Designing an antibody Fv against a Pantoea YmgB/AriR family protein

The target is a biofilm development regulator of the YmgB/AriR family, from Pantoea (its residues carry no prefix): MQQTLITSEYEMSAFLQAFDERYDDEKRVLSEAVVFLLARSGRASRKAILLYLIAELEGTQDVIRLNVLRSCLELVTRPADYTDN

The starting Fv, with heavy (H:) and light (L:) residues numbered sequentially along each chain: VH: QVHLVQSGAEVKKPGASVKVSCKASGYISSLYEIHWVRQAPGQRLEWMGWIIPALDDTRYSQKFQDRVTITRDTSASTAYMELSSLRSEDTAVYYCALGIIIRFSVVISIWGQGTMVTVSS VL: DIVMTQSPDSLAVSLGERATINCKSSQNLFYSSTNKNLLAWYQQKPGQPPKLLFYWASTRYSGVPDRFSGSGSGTDFTLTISSLQAEDVAVYYCHQELKSPYTFGGGTKVEIK

Predicted structure:
């Protein structure tokens, strides 16, 4: 399940565990975003995570990182009832 | 190219307040900070606080926390710094500056032209 | 607060000679999440806002001439101008971005001898 507001390491772990194990690279990037936002603002909202990912995407030219960031955006914007096949 | 344009110089009396504006023009990332930094004549730069306009999230230096308020108007791409209960030692040039968020850190890059605030009795 | 101490306060250097500016922080500026030292250098000419020269101690900002270099780590940092030019007359500040309040050094005024 996706969290709408993350304020602790426990909530970060729960947020990341909502994603399938095949998304290891995306989970690493999302963890980076959440850690930064917690350190800076004391909280990581869905909006803040999205804005961070967009800022990273706008500022990088690495094709591999761009693909991971686009995948992260898709993961964060999924409806709560989404199911991978 | 990003530019930060600040409001004009102000002359104030002790006890008054001042509100300085900082308008951003040009392309800016979806997530950034606006920092406020002042410099009294002949003194070092002194950080006052920042705002993340997209989140309306602020952080203040403890020294100024009781007297400073940083706000934004997203429709005008403008940040504001208001300093209250002015004293003569608040006479300084007040700068806004762009904080770029780069992978786990913030870098202050582009600075506004500065706003001279003079507090005299 | 992290105290930033610059030396010297003032430096007079002949045109074409090397200028060396030192900055010491009261705490280690290394940030493990980036493996970077969160130290920046700024140049400020009279009547002008500061201009960013370096961030992460040694990463050159766009448009900064090659004669400038930033180095150091932990608590000890150096800005070097390898061959001083007339337009380099300014006050130089180091700045830490690790912990609020984000403090600046006292500045080093560079003049032509």
């Amino acid at each position: 399940m996706q969290q709408t507001l993350i304020t602790s390491e426990y909530e970060m772990s729960a947020f990341l565990q909502a994603f399938d194990e095949r998304y290891d690279d995306e989970k690493r990037v999302l963890s980076e975003a959440v850690v930064f936002l917690l350190a800076r603002s004391g909280r990581a909202s869905r909006k803040a995570i999205l804005l961070y990912l967009i800022a990273e995407l706008e500022g990088t030219q690495d094709v591999i990182r761009l693909n991971v960031l686009r995948s992260c955006l898709e993961l964060v914007t999924r409806p709560a009832d989404y199911t991978d096949n | 190219q990003v530019h930060l344009v600040q409001s004009g110089a102000e002359v104030k009396k002790p006890g008054a307040s001042v509100k300085v504006s900082c308008k951003a023009s040009g392309y800016i990332s979806s997530l950034y900070e606006i920092h406020w930094v002042r410099q009294a004549p002949g003194q070092r730069l002194e950080w006052m606080g920042w705002i993340i306009p997209a989140l309306d999230d602020t952080r203040y230096s403890q020294k100024f926390q009781d007297r400073v308020t940083i706000t934004r108007d997203t429709s005008a791409s403008t940040a504001y710094m208001e300093l209250s209960s002015l004293r003569s030692e608040d006479t300084a040039v007040y700068y806004c500056a762009l904080g770029i968020i780069i992978r786990f850190s913030v870098v202050i890059s582009i600075w506004g032209q500065g706003t001279m605030v003079t507090v005299s009795s | 607060d992290i105290v930033m101490t610059q030396s010297p306060d003032s430096l007079a250097v002949s045109l074409g000679e090397r200028a060396t500016i030192n900055c010491k922080s009261s705490q280690n500026l290394f940030y493990s999440s980036t493996n970077k030292n969160l130290l920046a250098w700024y140049q400020q000419k009279p009547g002008q806002p500061p201009k960013l020269l370096f961030y992460w101690a040694s990463t050159r900002y766009s448009g900064v001439p090659d004669r400038f270099s930033g180095s150091g780590s932990g608590t000890d940092f150096t800005l070097t101008i390898s061959s001083l030019q007339a337009e380099d007359v300014a006050v130089y500040y180091c700045h830490q971005e690790l912990k609020s309040p984000y403090t600046f050094g006292g500045g080093t005024k560079v003049e032509i001898k």

All structures and outcomes here are computed predictions, not measurements.

1. Q: In CDR-H2, H:A54 hydrogen-bonds to target K47 through its backbone. What does H:A54→E do?
A: It brings a predicted gain and is carried forward. The glutamate keeps the backbone bond and adds no contact of its own, while H:Y27 now rests against E58 and H:S30 against L51. A negative charge near K47 may help, but no salt bridge appears, so the reason is uncertain.

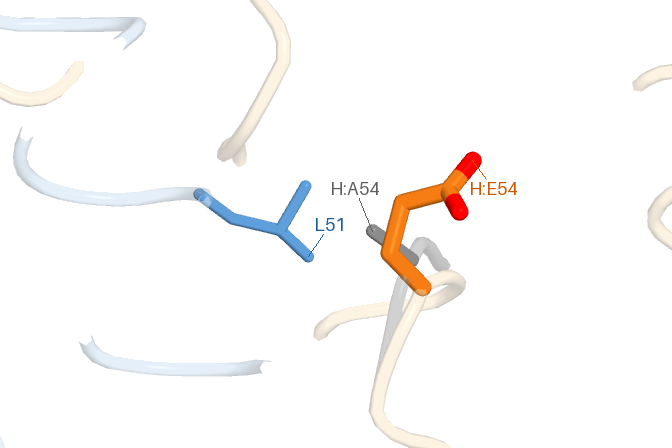
H:A54→E with target L51, showing the old side chain in gray, the new one in orange and the target in blue. Each close-up shows one of several predicted models, with close polar atoms joined by dashes; the description keeps to bonds found in a majority of the models.

2. Q: In CDR-H1, H:S30 hydrogen-bonds to the backbone of L51 and A55 and touches L51 and I54, while L:Y31 has no lasting target contact. How does H:S30→A/L:Y31→V compare with the best design so far?
A: The result is a predicted gain, and both mutations stay. H:A30 nestles against L51, I54 and A55, and its backbone bonds to E58. H:S29 also gains a bond to E58, though H:R103 loses its backbone bond to E56. Alanine plausibly suits this nonpolar helix surface. L:V31 stays out of steady contact, but its contribution cannot be separated.

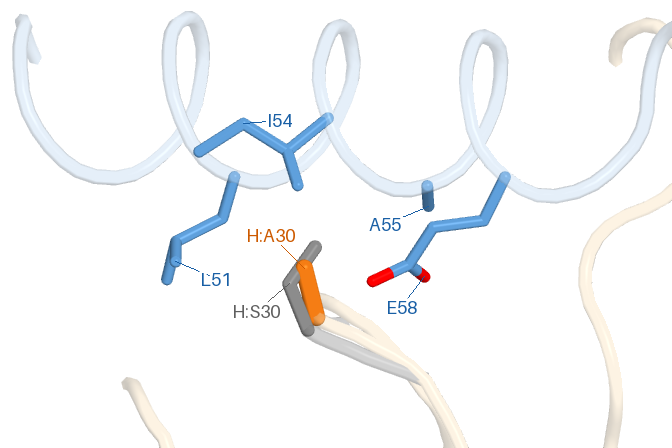
H:S30→A with target L51, I54, A55 and E58.

3. Q: Target R40 forms a salt bridge with H:E33 and a hydrogen bond with L:Y102, while H:I101 leans on F36. What follows from H:E33→R/H:I101→V/L:Y102→W?
A: A large predicted loss follows, and the mutations are dropped. The complex cannot be placed reliably, so its contacts are unknown. Putting a positive charge opposite R40 is a likely cause, although the other mutations may share the blame.

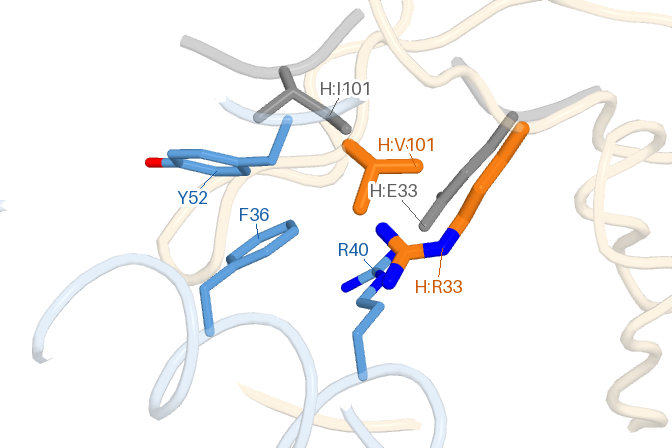
H:E33→R and H:I101→V laid onto the earlier design's pose, with target F36, R40 and Y52.

4. Q: In CDR-H3, H:S105 grazes F36, and H:V106 lies against both F36 and R40. How does H:S105→W/H:V106→D fare?
A: It gives a predicted loss and is set aside. The tryptophan still only brushes F36. The aspartate forms a salt bridge with R40 but leaves F36, which suggests that another charge pair does not repay the lost nonpolar contact. The tryptophan's bulk could also cost something.

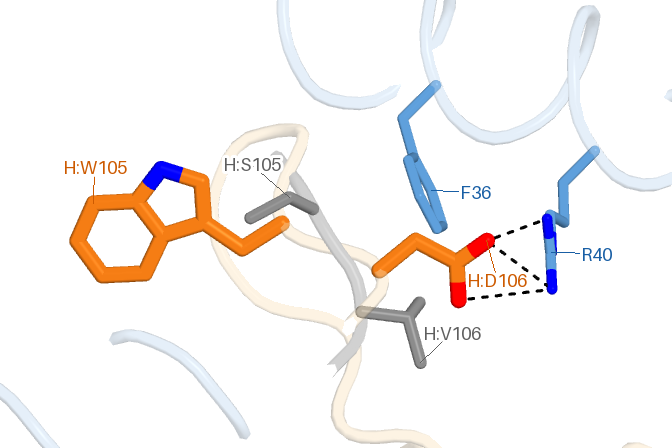
H:S105→W/H:V106→D with target F36 and R40.

5. Q: H:L31 sits against L51 and Y52. What is the effect of H:L31→T?
A: This single mutation causes a large predicted loss, so leucine stays. Threonine still touches both residues and bonds to the L51 backbone, but H:Y27 and H:S29 lose their hold on E58. New CDR-H3 contacts do not make up for it. The larger, nonpolar leucine probably seats the whole CDR-H1 loop on the helix.

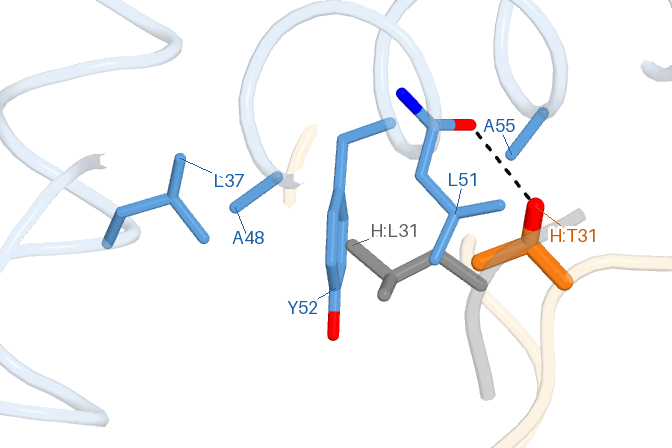
H:L31→T with target L37, A48, L51, Y52 and A55.

6. Q: H:I101 touches F36, H:V106 touches F36 and R40, and L:Y102 hydrogen-bonds to R40. What comes of H:I101→R/H:V106→T/L:Y102→E?
A: The prediction is essentially unchanged, and the best design so far stands. H:R101 lies along F36 and Y52 and forms a salt bridge with E56, while L:E102 forms one with R40. However, H:T106 leaves F36, H:S29 loses its bond to E58, and H:A30 leaves L51. The new charge pairs may simply offset these losses.

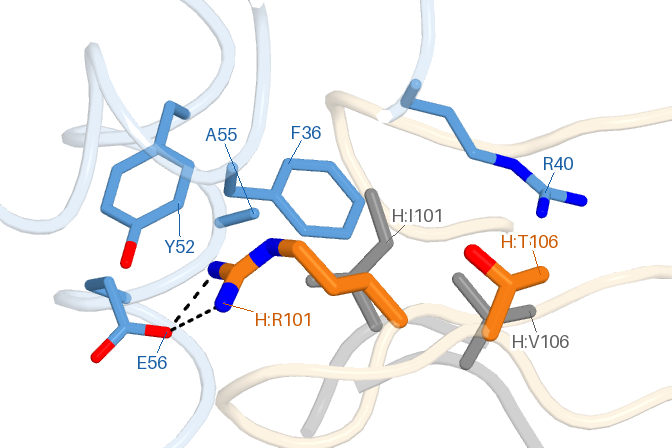
H:I101→R and H:V106→T with target F36, R40, Y52, A55 and E56.

7. Q: H:E33 pairs with R40. What happens when H:E33→D keeps the charge on a shorter side chain?
A: There is a predicted loss, and glutamate is retained. The salt bridge survives and H:R103 regains its backbone bond to E56, so the contacts do not explain the result. Glutamate's extra carbon may let it meet R40 with better geometry.

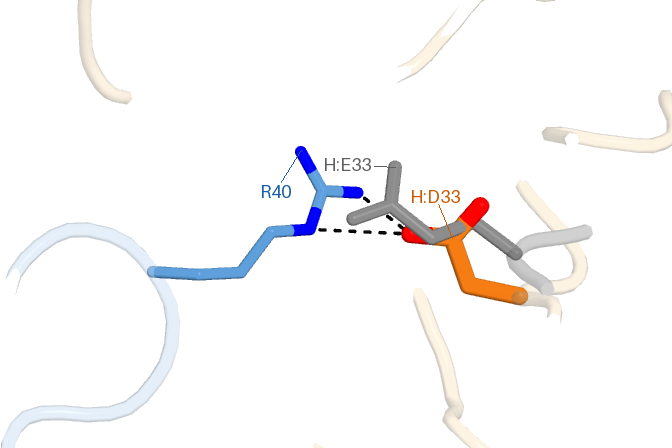
H:E33→D with target R40.

8. Q: H:A30 touches L51, I54 and A55 and bonds to E58 through its backbone. H:I101 meets F36, and H:R103 lies near the like-charged R65. Where does H:A30→P/H:I101→R/H:R103→P lead?
A: It leads to a predicted loss and is discarded. H:P30 keeps the packing but, lacking an amide hydrogen, cannot donate the bond to E58. H:R101 pairs with E56, H:P103 makes no stable contact, and H:F104 leaves E32. Since H:R101 was tolerated in trial 6, the prolines are the likelier cause, though neither is tested alone.

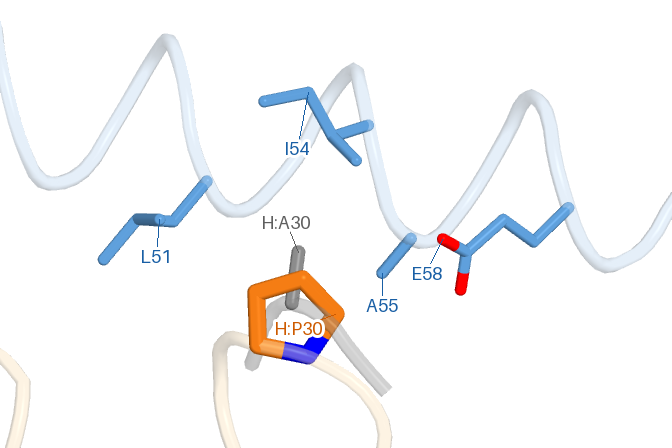
H:A30→P with target L51, I54, A55 and E58.

9. Q: H:S29 hydrogen-bonds to E58, and H:V106 rests on F36 and R40. What does H:S29→M/H:V106→I yield?
A: The pair yields a predicted loss and is not kept. Methionine trades the E58 bond for contact with A55, while isoleucine keeps both of valine's partners. That bond also vanished in trial 6 with no net cost, so added bulk at either position may be the problem.

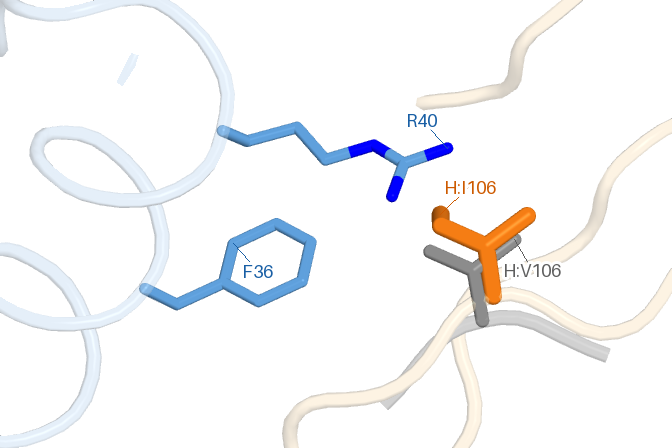
H:V106→I with target F36 and R40.

10. Q: H:E33 pairs with R40, H:I52 skims S41, and H:V106 contacts F36 and R40. How does the design respond to H:E33→D/H:I52→N/H:V106→Y?
A: The predicted loss is large, and nothing is carried forward. Aspartate keeps the salt bridge, but asparagine has no steady partner and tyrosine touches R40 without F36. The hydrogen bonds from H:D57 to S41 and from L:Y102 to R40 disappear. Tyrosine may crowd this region, adding to the cost of H:D33 seen in trial 7.

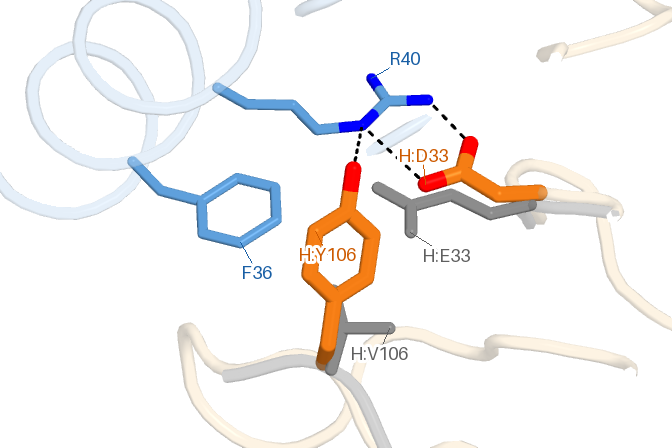
H:E33→D and H:V106→Y with target F36 and R40.

11. Q: H:S29 bonds to E58, and H:S105 just reaches F36. What does H:S29→N/H:S105→G do?
A: The prediction holds about level, so both serines stay. Asparagine only brushes A55 and E58, glycine remains at the edge of F36, and H:R103 gains a salt bridge with E32. Either that bridge compensates for the lost hydrogen bond, or neither matters much.

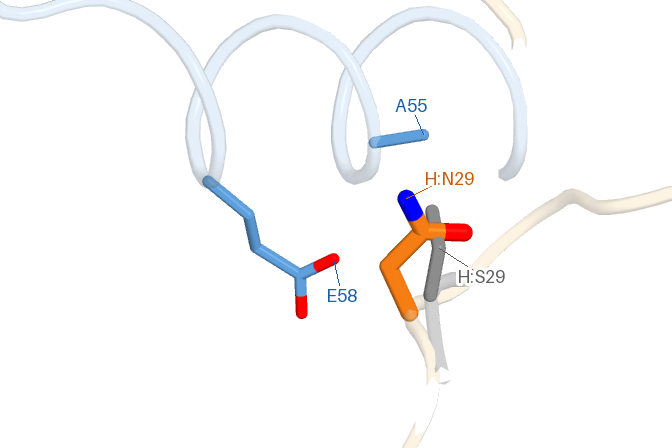
H:S29→N with target A55 and E58.

12. Q: H:A30 lies on L51, I54 and A55 with a backbone bond to E58, and H:I101 touches F36. How does H:A30→T/H:I101→V turn out?
A: It ends in a predicted loss and is dropped. Threonine bonds to the backbone of L51 and A55, as the original serine did, but gives up the A55 packing and the E58 bond. H:S29 also lets go of E58. Valine keeps F36 and reaches Y52, so suspicion falls mainly on H:T30.

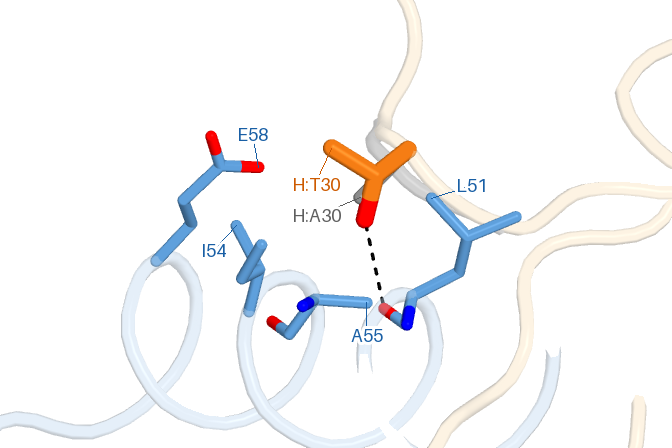
H:A30→T with target L51, I54, A55 and E58.

13. Q: H:S29 bonds to E58, while H:F104 lies against E32 and Y52. What results from H:S29→K/H:F104→S?
A: Neither a gain nor a loss is predicted, and the best design so far remains. Lysine rests on A55 and E58 as H:A30 leaves A55. H:S104 touches F36 and hydrogen-bonds to Y52 through both backbone and side chain. The aromatic ring appears replaceable, perhaps because these bonds stand in for it.

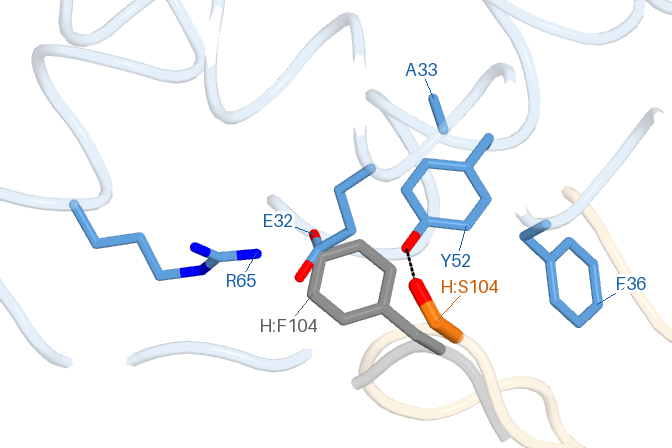
H:F104→S with target E32, A33, F36, Y52 and R65.

14. Q: H:A30 contacts L51, I54, A55 and E58, and H:V106 contacts F36 and R40. What is the outcome of H:A30→I/H:V106→T?
A: A large predicted loss rules the pair out. Isoleucine retains only L51 and I54, H:Y27 stops packing against E58, and threonine leaves F36. H:T106 was tolerated in trial 6, albeit alongside new salt bridges, so a branched side chain too big for the H:A30 site is the likelier main cause.

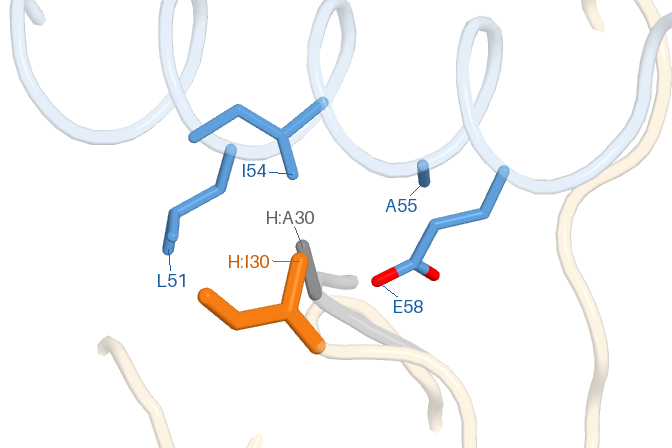
H:A30→I with target L51, I54, A55 and E58.

15. Q: H:Y27 rests on E58 and hydrogen-bonds to it, while H:F104 touches E32 and Y52. How does H:Y27→Q/H:F104→Y compare?
A: It comes out about even in the prediction and is not adopted. Glutamine has no lasting contact, H:S29 loses E58, and H:A30 loses A55. H:Y104 leaves Y52 but adds a hydrogen bond to E32, which may balance the losses in CDR-H1.

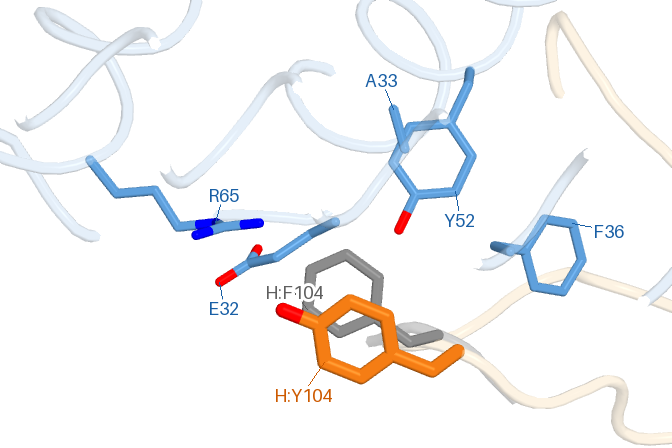
H:F104→Y with target E32, A33, F36, Y52 and R65.

16. Q: H:F104 touches E32 and Y52, L:S33 in CDR-L1 has no stable target contact, and L:Y102 bonds to R40. What does H:F104→G/L:S33→Y/L:Y102→L bring?
A: It brings a predicted gain, and all three mutations are kept. L:Y33 lies against E32 and V35 and hydrogen-bonds to S31 and the E32 backbone. The backbones of H:G104 and H:R103 bond to Y52 and E56 respectively, while L:L102 loses touch with R40. Removing the phenylalanine ring may make room for the tyrosine beside E32, but no mutation can be credited alone.

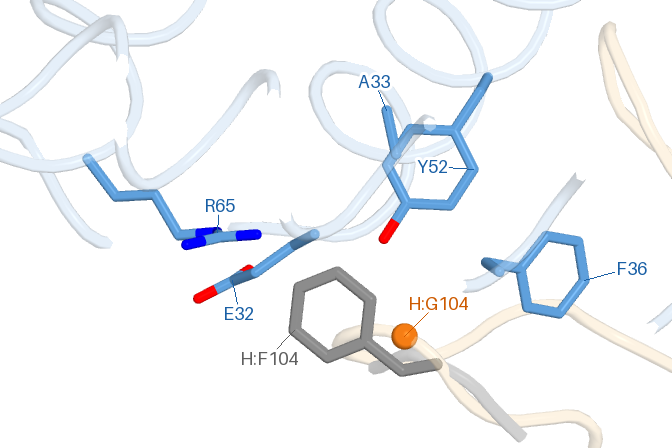
H:F104→G with target E32, A33, F36, Y52 and R65.

The best design overall carries H:S30→A/H:A54→E/H:F104→G/L:Y31→V/L:S33→Y/L:Y102→L. It shows a large predicted gain over the start, and its interface is modelled with confidence.

Its sequence: VH: QVHLVQSGAEVKKPGASVKVSCKASGYISALYEIHWVRQAPGQRLEWMGWIIPELDDTRYSQKFQDRVTITRDTSASTAYMELSSLRSEDTAVYYCALGIIIRGSVVISIWGQGTMVTVSS VL: DIVMTQSPDSLAVSLGERATINCKSSQNLFVSYTNKNLLAWYQQKPGQPPKLLFYWASTRYSGVPDRFSGSGSGTDFTLTISSLQAEDVAVYYCHQELKSPLTFGGGTKVEIK

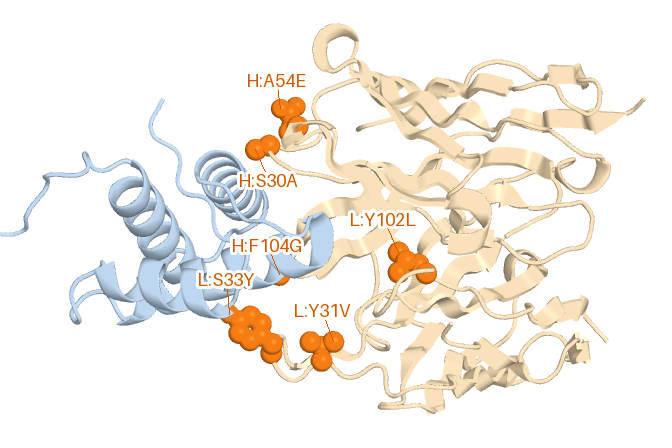
The final complex, with the target in pale blue, the binder in pale orange and side chains that differ from the start as orange spheres.

On the target helix bearing L51, Y52, I54 and A55, the predictions favor nonpolar residues of a particular size: a small alanine at H:30 and a leucine at H:31, with the surrounding loop bonding to E58. At R40 they favor the charge and reach of H:E33, with H:W50 alongside and H:V106 spanning R40 and F36. H:I101 covers F36 and Y52, H:D57 engages S41 and R43, and glutamate is preferred to alanine at H:54, near K47. Around S31, E32 and V35, they favor a tyrosine at L:33, seen together with glycine at H:104 and leucine at L:102.

The predictions argue most directly against threonine at H:31 and aspartate at H:33. Combined mutations also argue against a positive charge at H:33, proline or branched residues at H:30, and larger or acidic residues at H:106. Extra salt bridges bring no predicted gain in the trials where nonpolar contact is given up along the way.